A tyrosine on a β-strand is the landmark of this site on Yaf9, the AF-9 homolog of Schizosaccharomyces pombe. An antibody Fv gathers its heavy-chain loops around the ring. Every structure and every effect on binding described here is computed rather than measured.

Target: MAPNTRVSKCQISRPILVGNDAKPLTKEEKEKAPTDHTHTWRIFVEGVDGEDISKWVRKVVFKLHDTYNNPTRTIESPPFEVIETGWGEFDIMVRIFFAPEAHEKALTFYHHLKLHPYGPRMEEMKASGGLVESVQYEEIVFNEPFEYTYKLLSQNPIGDGHGLAVESEPDHPFSQQLEQDEADKLDFAIQEVKKTIEMYKQQVQSLQGQKSSTPVE

Starting Fv: VH: QVQLVQSGAEVKKPGASVKVSCKASGYTFTSYYMNWVRQAPGQGLEWIGVINPSGGSTWLDQKFKDRVTITVDKSTSTAYMELSSLRSEDTAVYYCARSGYTIRVGSGDYFDYWGQGTLVTVSS VL: EIVLTQSPATLSLSPGERATLSCRASQSVDYSGYSYMNWFQQKPGQPPKLLIHDASNRATGVPSRFSGSGSGTDFTLTISSLEPEDFAVYFCQQYSNWPYTFGGGTKVEIK

Structure prediction before any mutation:
């Protein structure tokens, strides 16, 4: 019933986190796990500062190492995560599917699962009892979204003052300057979204004045 | 204009390694996934793996069982694929291929630009 | 992994004839109204060239005589009237699930 119309010359962005955490199994947990497993780990996709991404994310598919039973894991509701045990580090495909009303194809990320302390923060991780985090900040861009998606995302702008929890892999050392650079990128993205929304508003006003189009406002 | 230029043909003995390069130009290298695909003579295409050049994250087809390494050098906009412990059945043309815009919704993982291919011949 | 079976293996036709190429997936490649199936053309000594993405969308610069159709497990590439440059090998390729896989190809050759 709704018109199938994209908003031309419009870009809206949203930050997400893609990553894993891990820790060694406790003695009690190891008794319940397969004999050769050493760690529990969690792969996830989540919003920044607790933002609920399920408003526009329908499901997430995680493709695990072939040694896991049913290695293609489909998560259709939040939290978008898989919790497992294991012993090895491997690459995970992460594919994000959007709400049907978005009429968008899936978006794919790849993540190297980290179980062991690494990088510049290795000693901190060891001191925490081997708690490991490897998290990537990603800026997702909806290019010329359908009107439904445009309205949904425009009504839920990126929150002000939120912190970013970002941890790179060992070959991408992370610093306070890098954290500031990521925050600056987010601020820039917010301003670009605002400019895009204003452009769309002007286009809609022009079309309404002409009454030559039937797109829903 | 998008261009992917690969290194020249290689002849190797069984057990050796080969490293094929793919230099990208005409687009933002870190914004698109880079894939490797091979084709044995007279055969179909086989996907090897993919890298996100921004963070270096990879996924490799398990058929290659730790024999393959995919890397990038962001400063030269160049992707690399190294295949070790070569066997005669690894004789193939190896292609790099760009796919999905990593941060763009709806980009899809279809291969829109390909390198010219690099023939790797493994023979004694 | 998803196996793609193309038929026929060889299609011998004359210029001006209609070519119909089939690709069957071992399981559905559809999600949420999209079919994650592509078609490529390959001529000798050249890399593959994207023709059709997502079952039915022509890539930039691809002539309108090429069309794709199908959903689920059954897909078709149609060349409405063969031109001399269309005699080549055609591959289907799925990206619905890992690993990405290609069909064995259909060779379209001059009769």
């Amino acid at each position: 019933m709704a018109p199938n119309t994209r908003v031309s010359k419009c870009q809206i962005s949203r930050p997400i986190l893609v990553g894993n955490d891990a820790k060694p199994l406790t003695k009690e947990e190891k008794e319940k796990a397969p004999t050769d497993h050493t760690h529990t780990w969690r792969i996830f996709v989540e919003g920044v500062d607790g933002e609920d991404i399920s408003k526009w994310v329908r499901k997430v598919v995680f493709k695990l190492h072939d040694t896991y039973n049913n290695p293609t894991r489909t998560i259709e509701s939040p939290p978008f995560e898989v919790i497992e045990t294991g012993w090895g580090e491997f690459d995970i495909m992460v594919r994000i599917f959007f709400a049907p009303e978005a009429h968008e194809k899936a978006l794919t990320f790849y993540h190297h699962l980290k179980l062991h302390p690494y990088g510049p923060r290795m000693e901190e991780m060891k001191a925490s009892g081997g708690l490991v985090e490897s998290v990537q900040y990603e800026e997702i861009v909806f290019n010329e979204p359908f009107e439904y998606t445009y309205k949904l995302l425009s009504q839920n702008p990126i929150g002000d003052g939120h912190g970013l929890a970002v941890e790179s892999e060992p070959d991408h050392p992370f610093s306070q300057q890098l954290e500031q650079d990521e925050a600056d990128k987010l601020d820039f993205a917010i301003q670009e979204v605002k400019k895009t929304i204003e452009m769309y508003k002007q286009q809609v006003q022009s079309l309404q004045g002409q009454k030559s189009s039937t797109p829903v406002e | 204009q998008v261009q992917l230029v690969q290194s020249g043909a290689e002849v190797k003995k069984p057990g050796a390694s080969v490293k094929v390069s793919c230099k990208a130009s005409g687009y933002t290298f870190t914004s698109y996934y880079m894939n490797w695909v091979r084709q044995a003579p007279g055969q179909g295409l086989e996907w090897i793996g993919v890298i996100n050049p921004s963070g270096g994250s990879t996924w490799l087809d398990q058929k290659f069982k730790d024999r393959v390494t995919i890397t990038v050098d962001k400063s030269t906009s160049t992707a690399y694929m190294e295949l070790s412990s070569l066997r005669s059945e690894d004789t193939a043309v190896y292609y790099c291929a760009r796919s999905g815009y990593t941060i763009r919704v709806g980009s899809g993982d279809y291969f829109d630009y390909w390198g010219q291919g690099t023939l790797v011949t493994v023979s004694s | 992994e998803i196996v793609l079976t193309q038929s026929p293996a060889t299609l011998s036709l004359s210029p001006g004839e209609r070519a119909t190429l089939s690709c069957r997936a071992s399981q559905s490649v559809d999600y949420s109204g999209y079919s994650y199936m592509n078609w490529f053309q390959q001529k000798p000594g050249q890399p593959p060239k994207l023709l059709i993405h997502d079952a039915s969308n022509r890539a930039t610069g691809v002539p309108s005589r090429f069309s794709g159709s199908g959903s689920g497990t059954d897909f078709t590439l149609t060349i409405s009237s063969l031109e001399p440059e269309d005699f080549a090998v055609y591959f289907c390729q799925q990206y619905s699930n890992w690993p990405y896989t290609f069909g064995g190809g259909t060779k379209v050759e001059i009769k």

Antibody residues carry the prefix HC (heavy chain) or LC (light chain) and are numbered sequentially along each chain; unprefixed residues belong to the target. The landmark, Tyr110, rests against HC Tyr33, HC Val50, HC Ser57 and HC Trp59. CDR-H3 pairs with the backbone of Val141, while the light chain engages Arg95 and the loop bearing His103 and Lys105.

## Mutant 1: LC N97D

LC N97D likely leaves binding unchanged. The CDR-L3 asparagine grazes Arg95, whereas aspartate forms a salt bridge with Lys63. The cost of desolvating both charges may offset their attraction. The starting Fv remains the current lead.

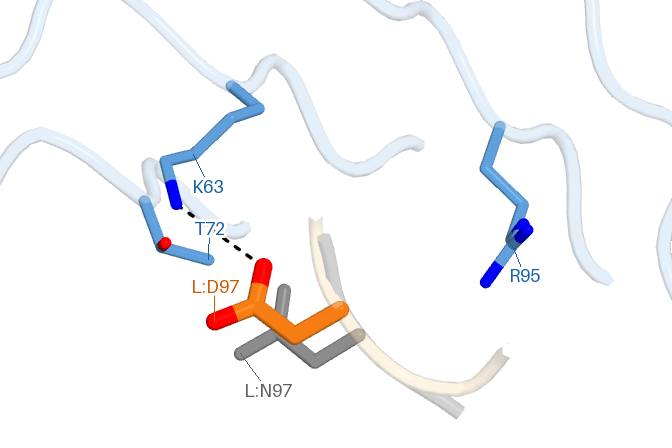
LC N97D, with the old side chain gray, the new one orange, and target residues Lys63, Thr72 and Arg95 blue. Each close-up shows one of several predicted models, with close polar atoms joined by dashes; only those that persist from model to model count as bonds in the text.

## Mutant 2: HC Q62R

The HC Q62R mutant shows essentially unchanged predicted binding. This framework position trades a hydrogen bond to His65 for a salt bridge with Asp66, and the Fv shifts on the target. The exchange appears even and is not kept.

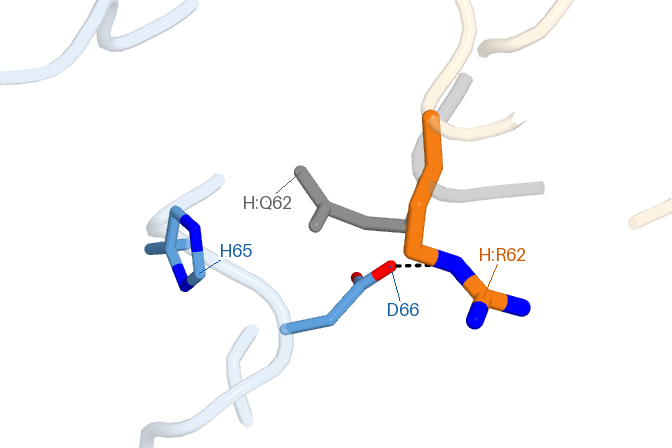
HC Q62R beside His65 and Asp66.

## Mutant 3: HC G55R

With HC G55R, predicted recognition of the target is greatly improved. The CDR-H2 glycine has no lasting contact, but arginine reaches a strand, hydrogen-bonding to the Tyr137 backbone and pairing with the charge of Glu138. The Fv also resettles, bringing LC Trp98 against Thr108 and into a hydrogen bond with Tyr110. The long cationic side chain probably supplies a new anchor. This mutant becomes the current lead.

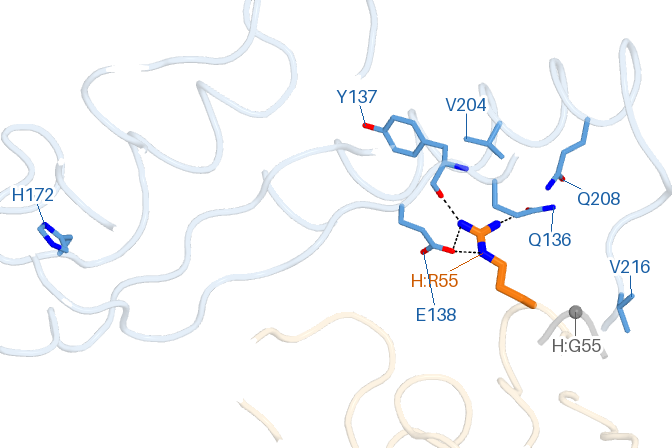
HC G55R with Gln136, Tyr137 and Glu138.

## Mutant 4: HC R104T, HC Y110G, LC S32Q

Combining HC R104T, HC Y110G and LC S32Q sharply worsens predicted affinity. In the current lead, HC Arg104 lies against Asn143, HC Tyr110 brushes Lys105, and LC Ser32 skims Phe98 and Pro100. The mutant cannot be placed reliably, so its contacts are unknown. Replacing an aromatic ring with glycine may loosen CDR-H3, but no substitution is isolated here.

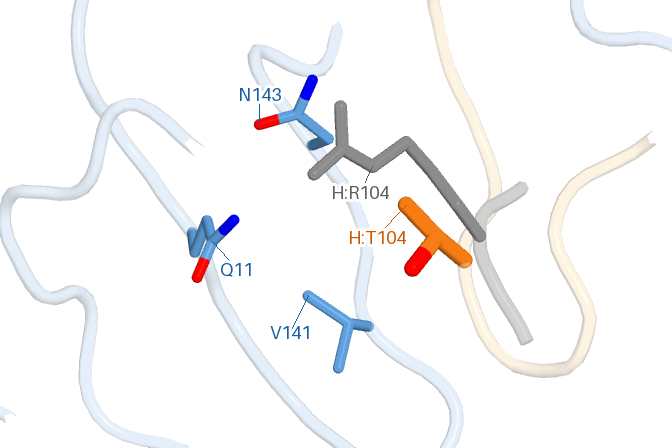
HC R104T with Gln11, Val141 and Asn143.

## Mutant 5: HC T102V, HC R104T

The binder bearing HC T102V and HC R104T is expected to perform like the current lead. Valine, like the threonine it replaces, only skims Leu107 to Phe109. HC Thr104 exchanges firmer contact with Asn143 for glancing ones that include Val141. Neither side chain seems critical, and the pair is set aside.

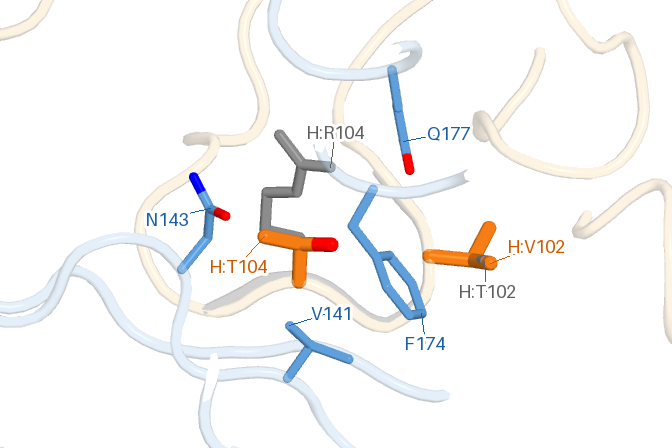
HC R104T and HC T102V near Val141 and Asn143, with the old binder overlaid on the new pose.

## Mutant 6: HC Q62R

HC Q62R, now alongside HC Arg55, again likely changes little. Faint contacts with His65 and Asp66 give way to the Asp66 salt bridge, while CDR-H3 loses some packing against Val141 and Asn143. The current lead stands.

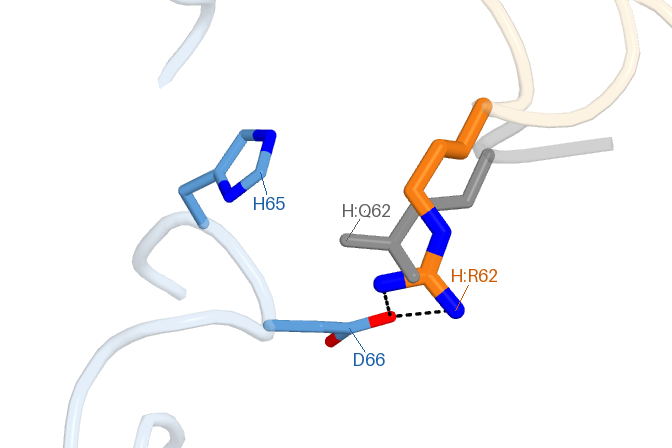
HC Q62R with His65 and Asp66.

## Mutant 7: HC R104T, LC G33D

The mutant with HC R104T and LC G33D shows much weaker predicted binding. LC Asp33 hydrogen-bonds to His103, where glycine had no stable partner, and HC Thr104 only grazes Asn143. The Fv shifts, and HC Arg55 loses its bond to the Tyr137 backbone. This rearrangement may matter more than either side chain alone.

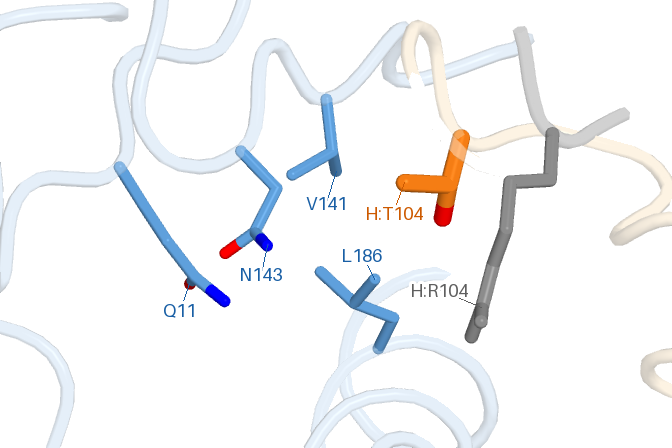
HC R104T near Val141, Asn143 and Leu186.

## Mutant 8: LC S32N, LC G33D, LC N97D

With LC S32N, LC G33D and LC N97D, modelled recognition improves. LC Asn32 settles against Pro100, which serine only brushed. LC Asp33 adds packing and a hydrogen bond at His103, and LC Asp97 replaces faint contacts with the Lys63 salt bridge. LC N97D alone was neutral earlier, which hints at a role for CDR-L1, but credit cannot be divided. All three enter the current lead.

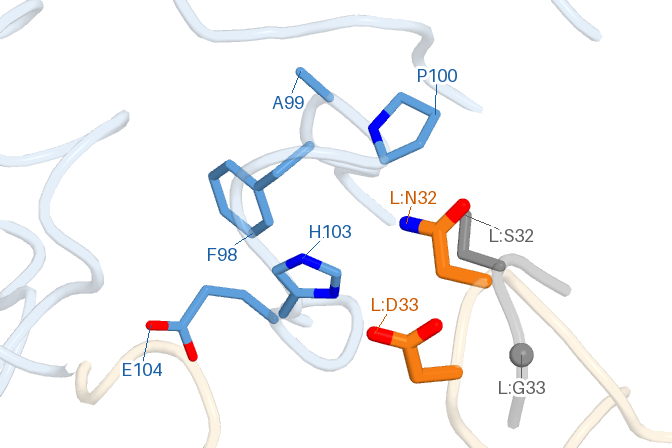
LC S32N and LC G33D beside Phe98, Pro100 and His103.

## Mutant 9: HC G100E

For HC G100E, predicted affinity falls steeply. Neither residue at this CDR-H3 position makes a steady target contact, yet HC Tyr33 and HC Ser57 lose their hydrogen bonds to the backbones of Thr108 and Tyr110. A larger, charged residue plausibly distorts the loops around them.

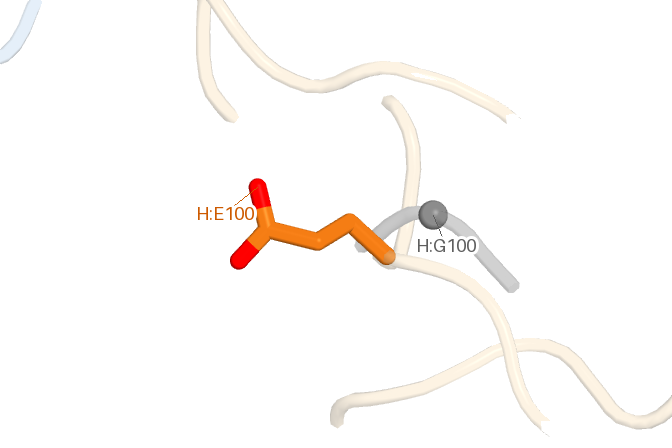
HC G100E, with no target residue close enough to draw.

## Mutant 10: HC R104T

The binder bearing only HC R104T is predicted to match the current lead. Threonine leans on Val141 in place of arginine's contacts with Asn143 and Phe174. This tolerance suggests that the losses in mutants 4 and 7 depend on the accompanying substitutions. Arginine stays.

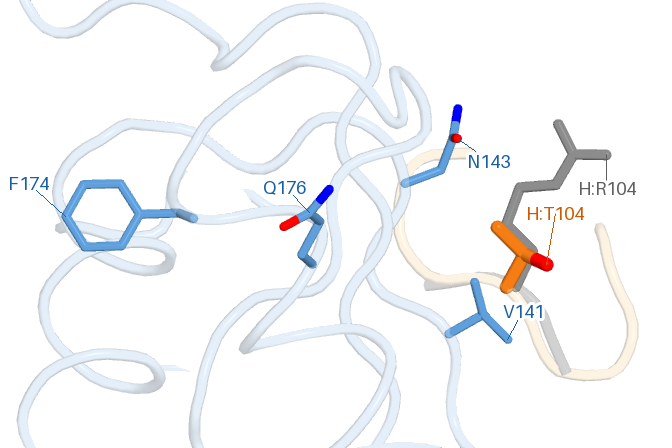
HC R104T among Val141, Asn143 and Phe174.

## Mutant 11: HC S54N, HC R104T

HC S54N with HC R104T likely brings no change in binding. Neither serine nor asparagine at the CDR-H2 position engages the target, and HC Thr104 again moves its contact to Val141. Neither substitution is retained.

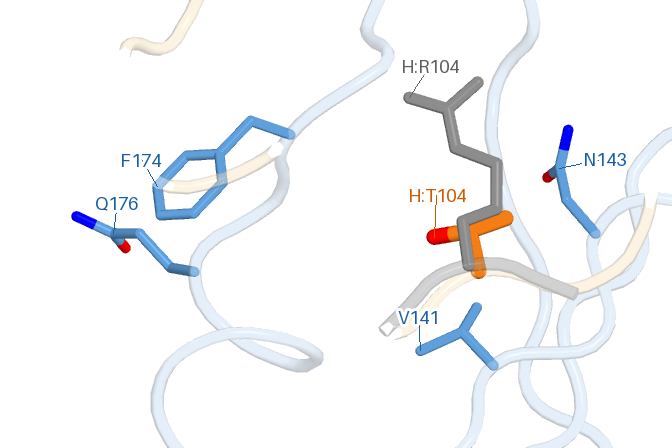
HC R104T with Val141, Asn143, Phe174 and Gln176.

## Mutant 12: LC D30E

The LC D30E mutant shows reduced predicted binding. Neither acid holds a target contact, so the interface does not explain the loss. The shorter aspartate may better support the shape of CDR-L1, and it is kept.

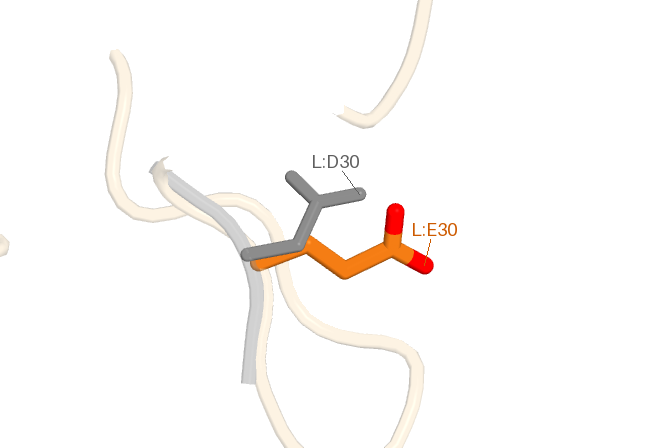
LC D30E, with no target residue near enough to show.

## Mutant 13: HC S54T, HC Y101N, LC Y34W

With HC S54T, HC Y101N and LC Y34W, computed recognition surpasses that of the current lead. LC Trp34 preserves tyrosine's hydrogen bond to the His103 backbone and its packing against His103 and Lys105, though not Glu104. HC Thr54, like serine, has no steady partner, and HC Asn101 gives up contacts with Phe174 and Glu179. The broader indole may cover the target loop better, but the contacts offer no clear explanation. All three are carried forward.

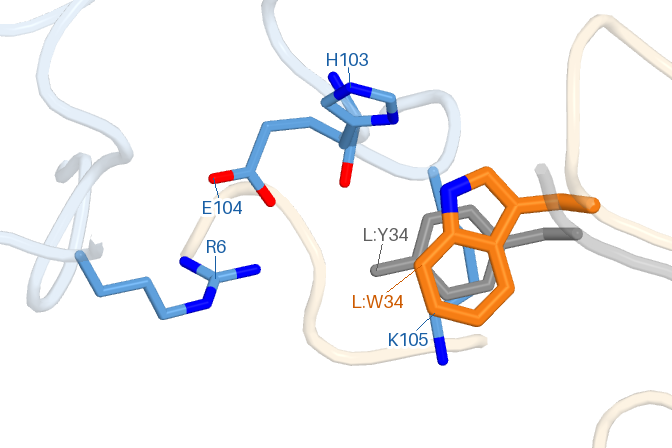
LC Y34W beside His103, Glu104 and Lys105.

## Mutant 14: HC R55N, LC N32V

For HC R55N with LC N32V, predicted affinity worsens. HC Asn55 hydrogen-bonds to Gln136 but lacks arginine's links to Tyr137 and Glu138. LC Val32 still touches Pro100, although neighbouring aromatics lose packing at His103 and Lys105. Given mutant 3, the missing arginine is the likelier cause, though this pair cannot prove it.

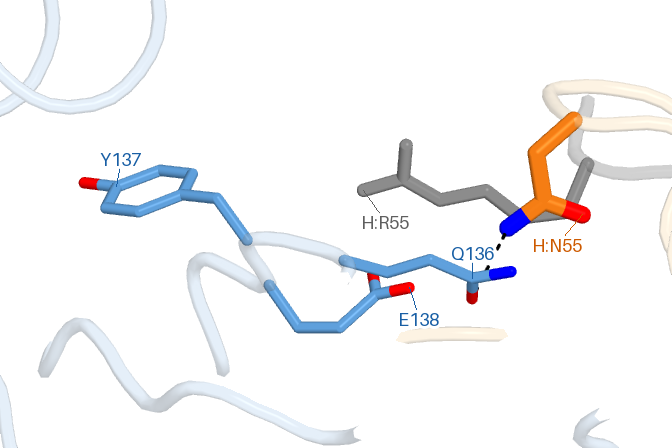
HC R55N with Gln136, Tyr137 and Glu138.

## What the target asks of a binder

Mutant 13 is the best design overall, with far better predicted binding than the starting Fv. It carries HC S54T, G55R and Y101N, together with LC S32N, G33D, Y34W and N97D.

Final Fv: VH: QVQLVQSGAEVKKPGASVKVSCKASGYTFTSYYMNWVRQAPGQGLEWIGVINPTRGSTWLDQKFKDRVTITVDKSTSTAYMELSSLRSEDTAVYYCARSGNTIRVGSGDYFDYWGQGTLVTVSS VL: EIVLTQSPATLSLSPGERATLSCRASQSVDYNDWSYMNWFQQKPGQPPKLLIHDASNRATGVPSRFSGSGSGTDFTLTISSLEPEDFAVYFCQQYSDWPYTFGGGTKVEIK

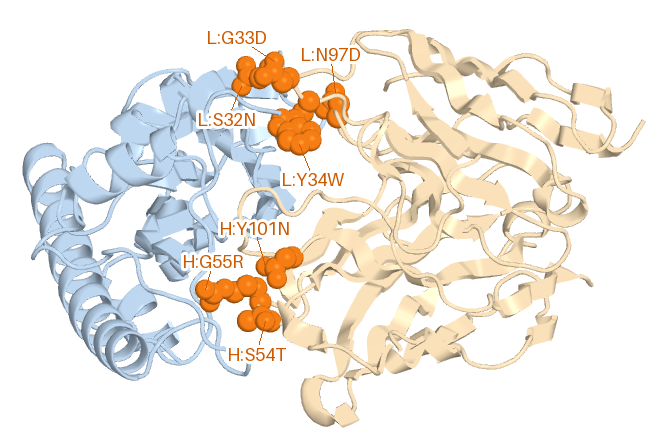
The final complex, with the target pale blue, the binder pale orange, and side chains that differ from the start as orange spheres.

The predictions favor aromatic and nonpolar residues around Tyr110, backbone pairing of HC Ile103 and HC Val105 with Val141, and CDR-L3 hydrogen bonds to Arg95. The clearest addition to this core is a long, positive side chain at HC position 55, reaching Tyr137 and Glu138. On the light chain, the favored combination places an aromatic at position 34 over His103 and Lys105, asparagine at 32 against Pro100, and aspartates at 33, 54 and 97 facing His103, Lys105 and Lys63, respectively.

Arginine at HC position 62 and threonine at HC position 104 offer no predicted gain on their own. The models argue against glutamate in place of HC Gly100 or LC Asp30 and, less certainly, against removing the ring of HC Tyr110. Residues with little target contact may still position those that make it.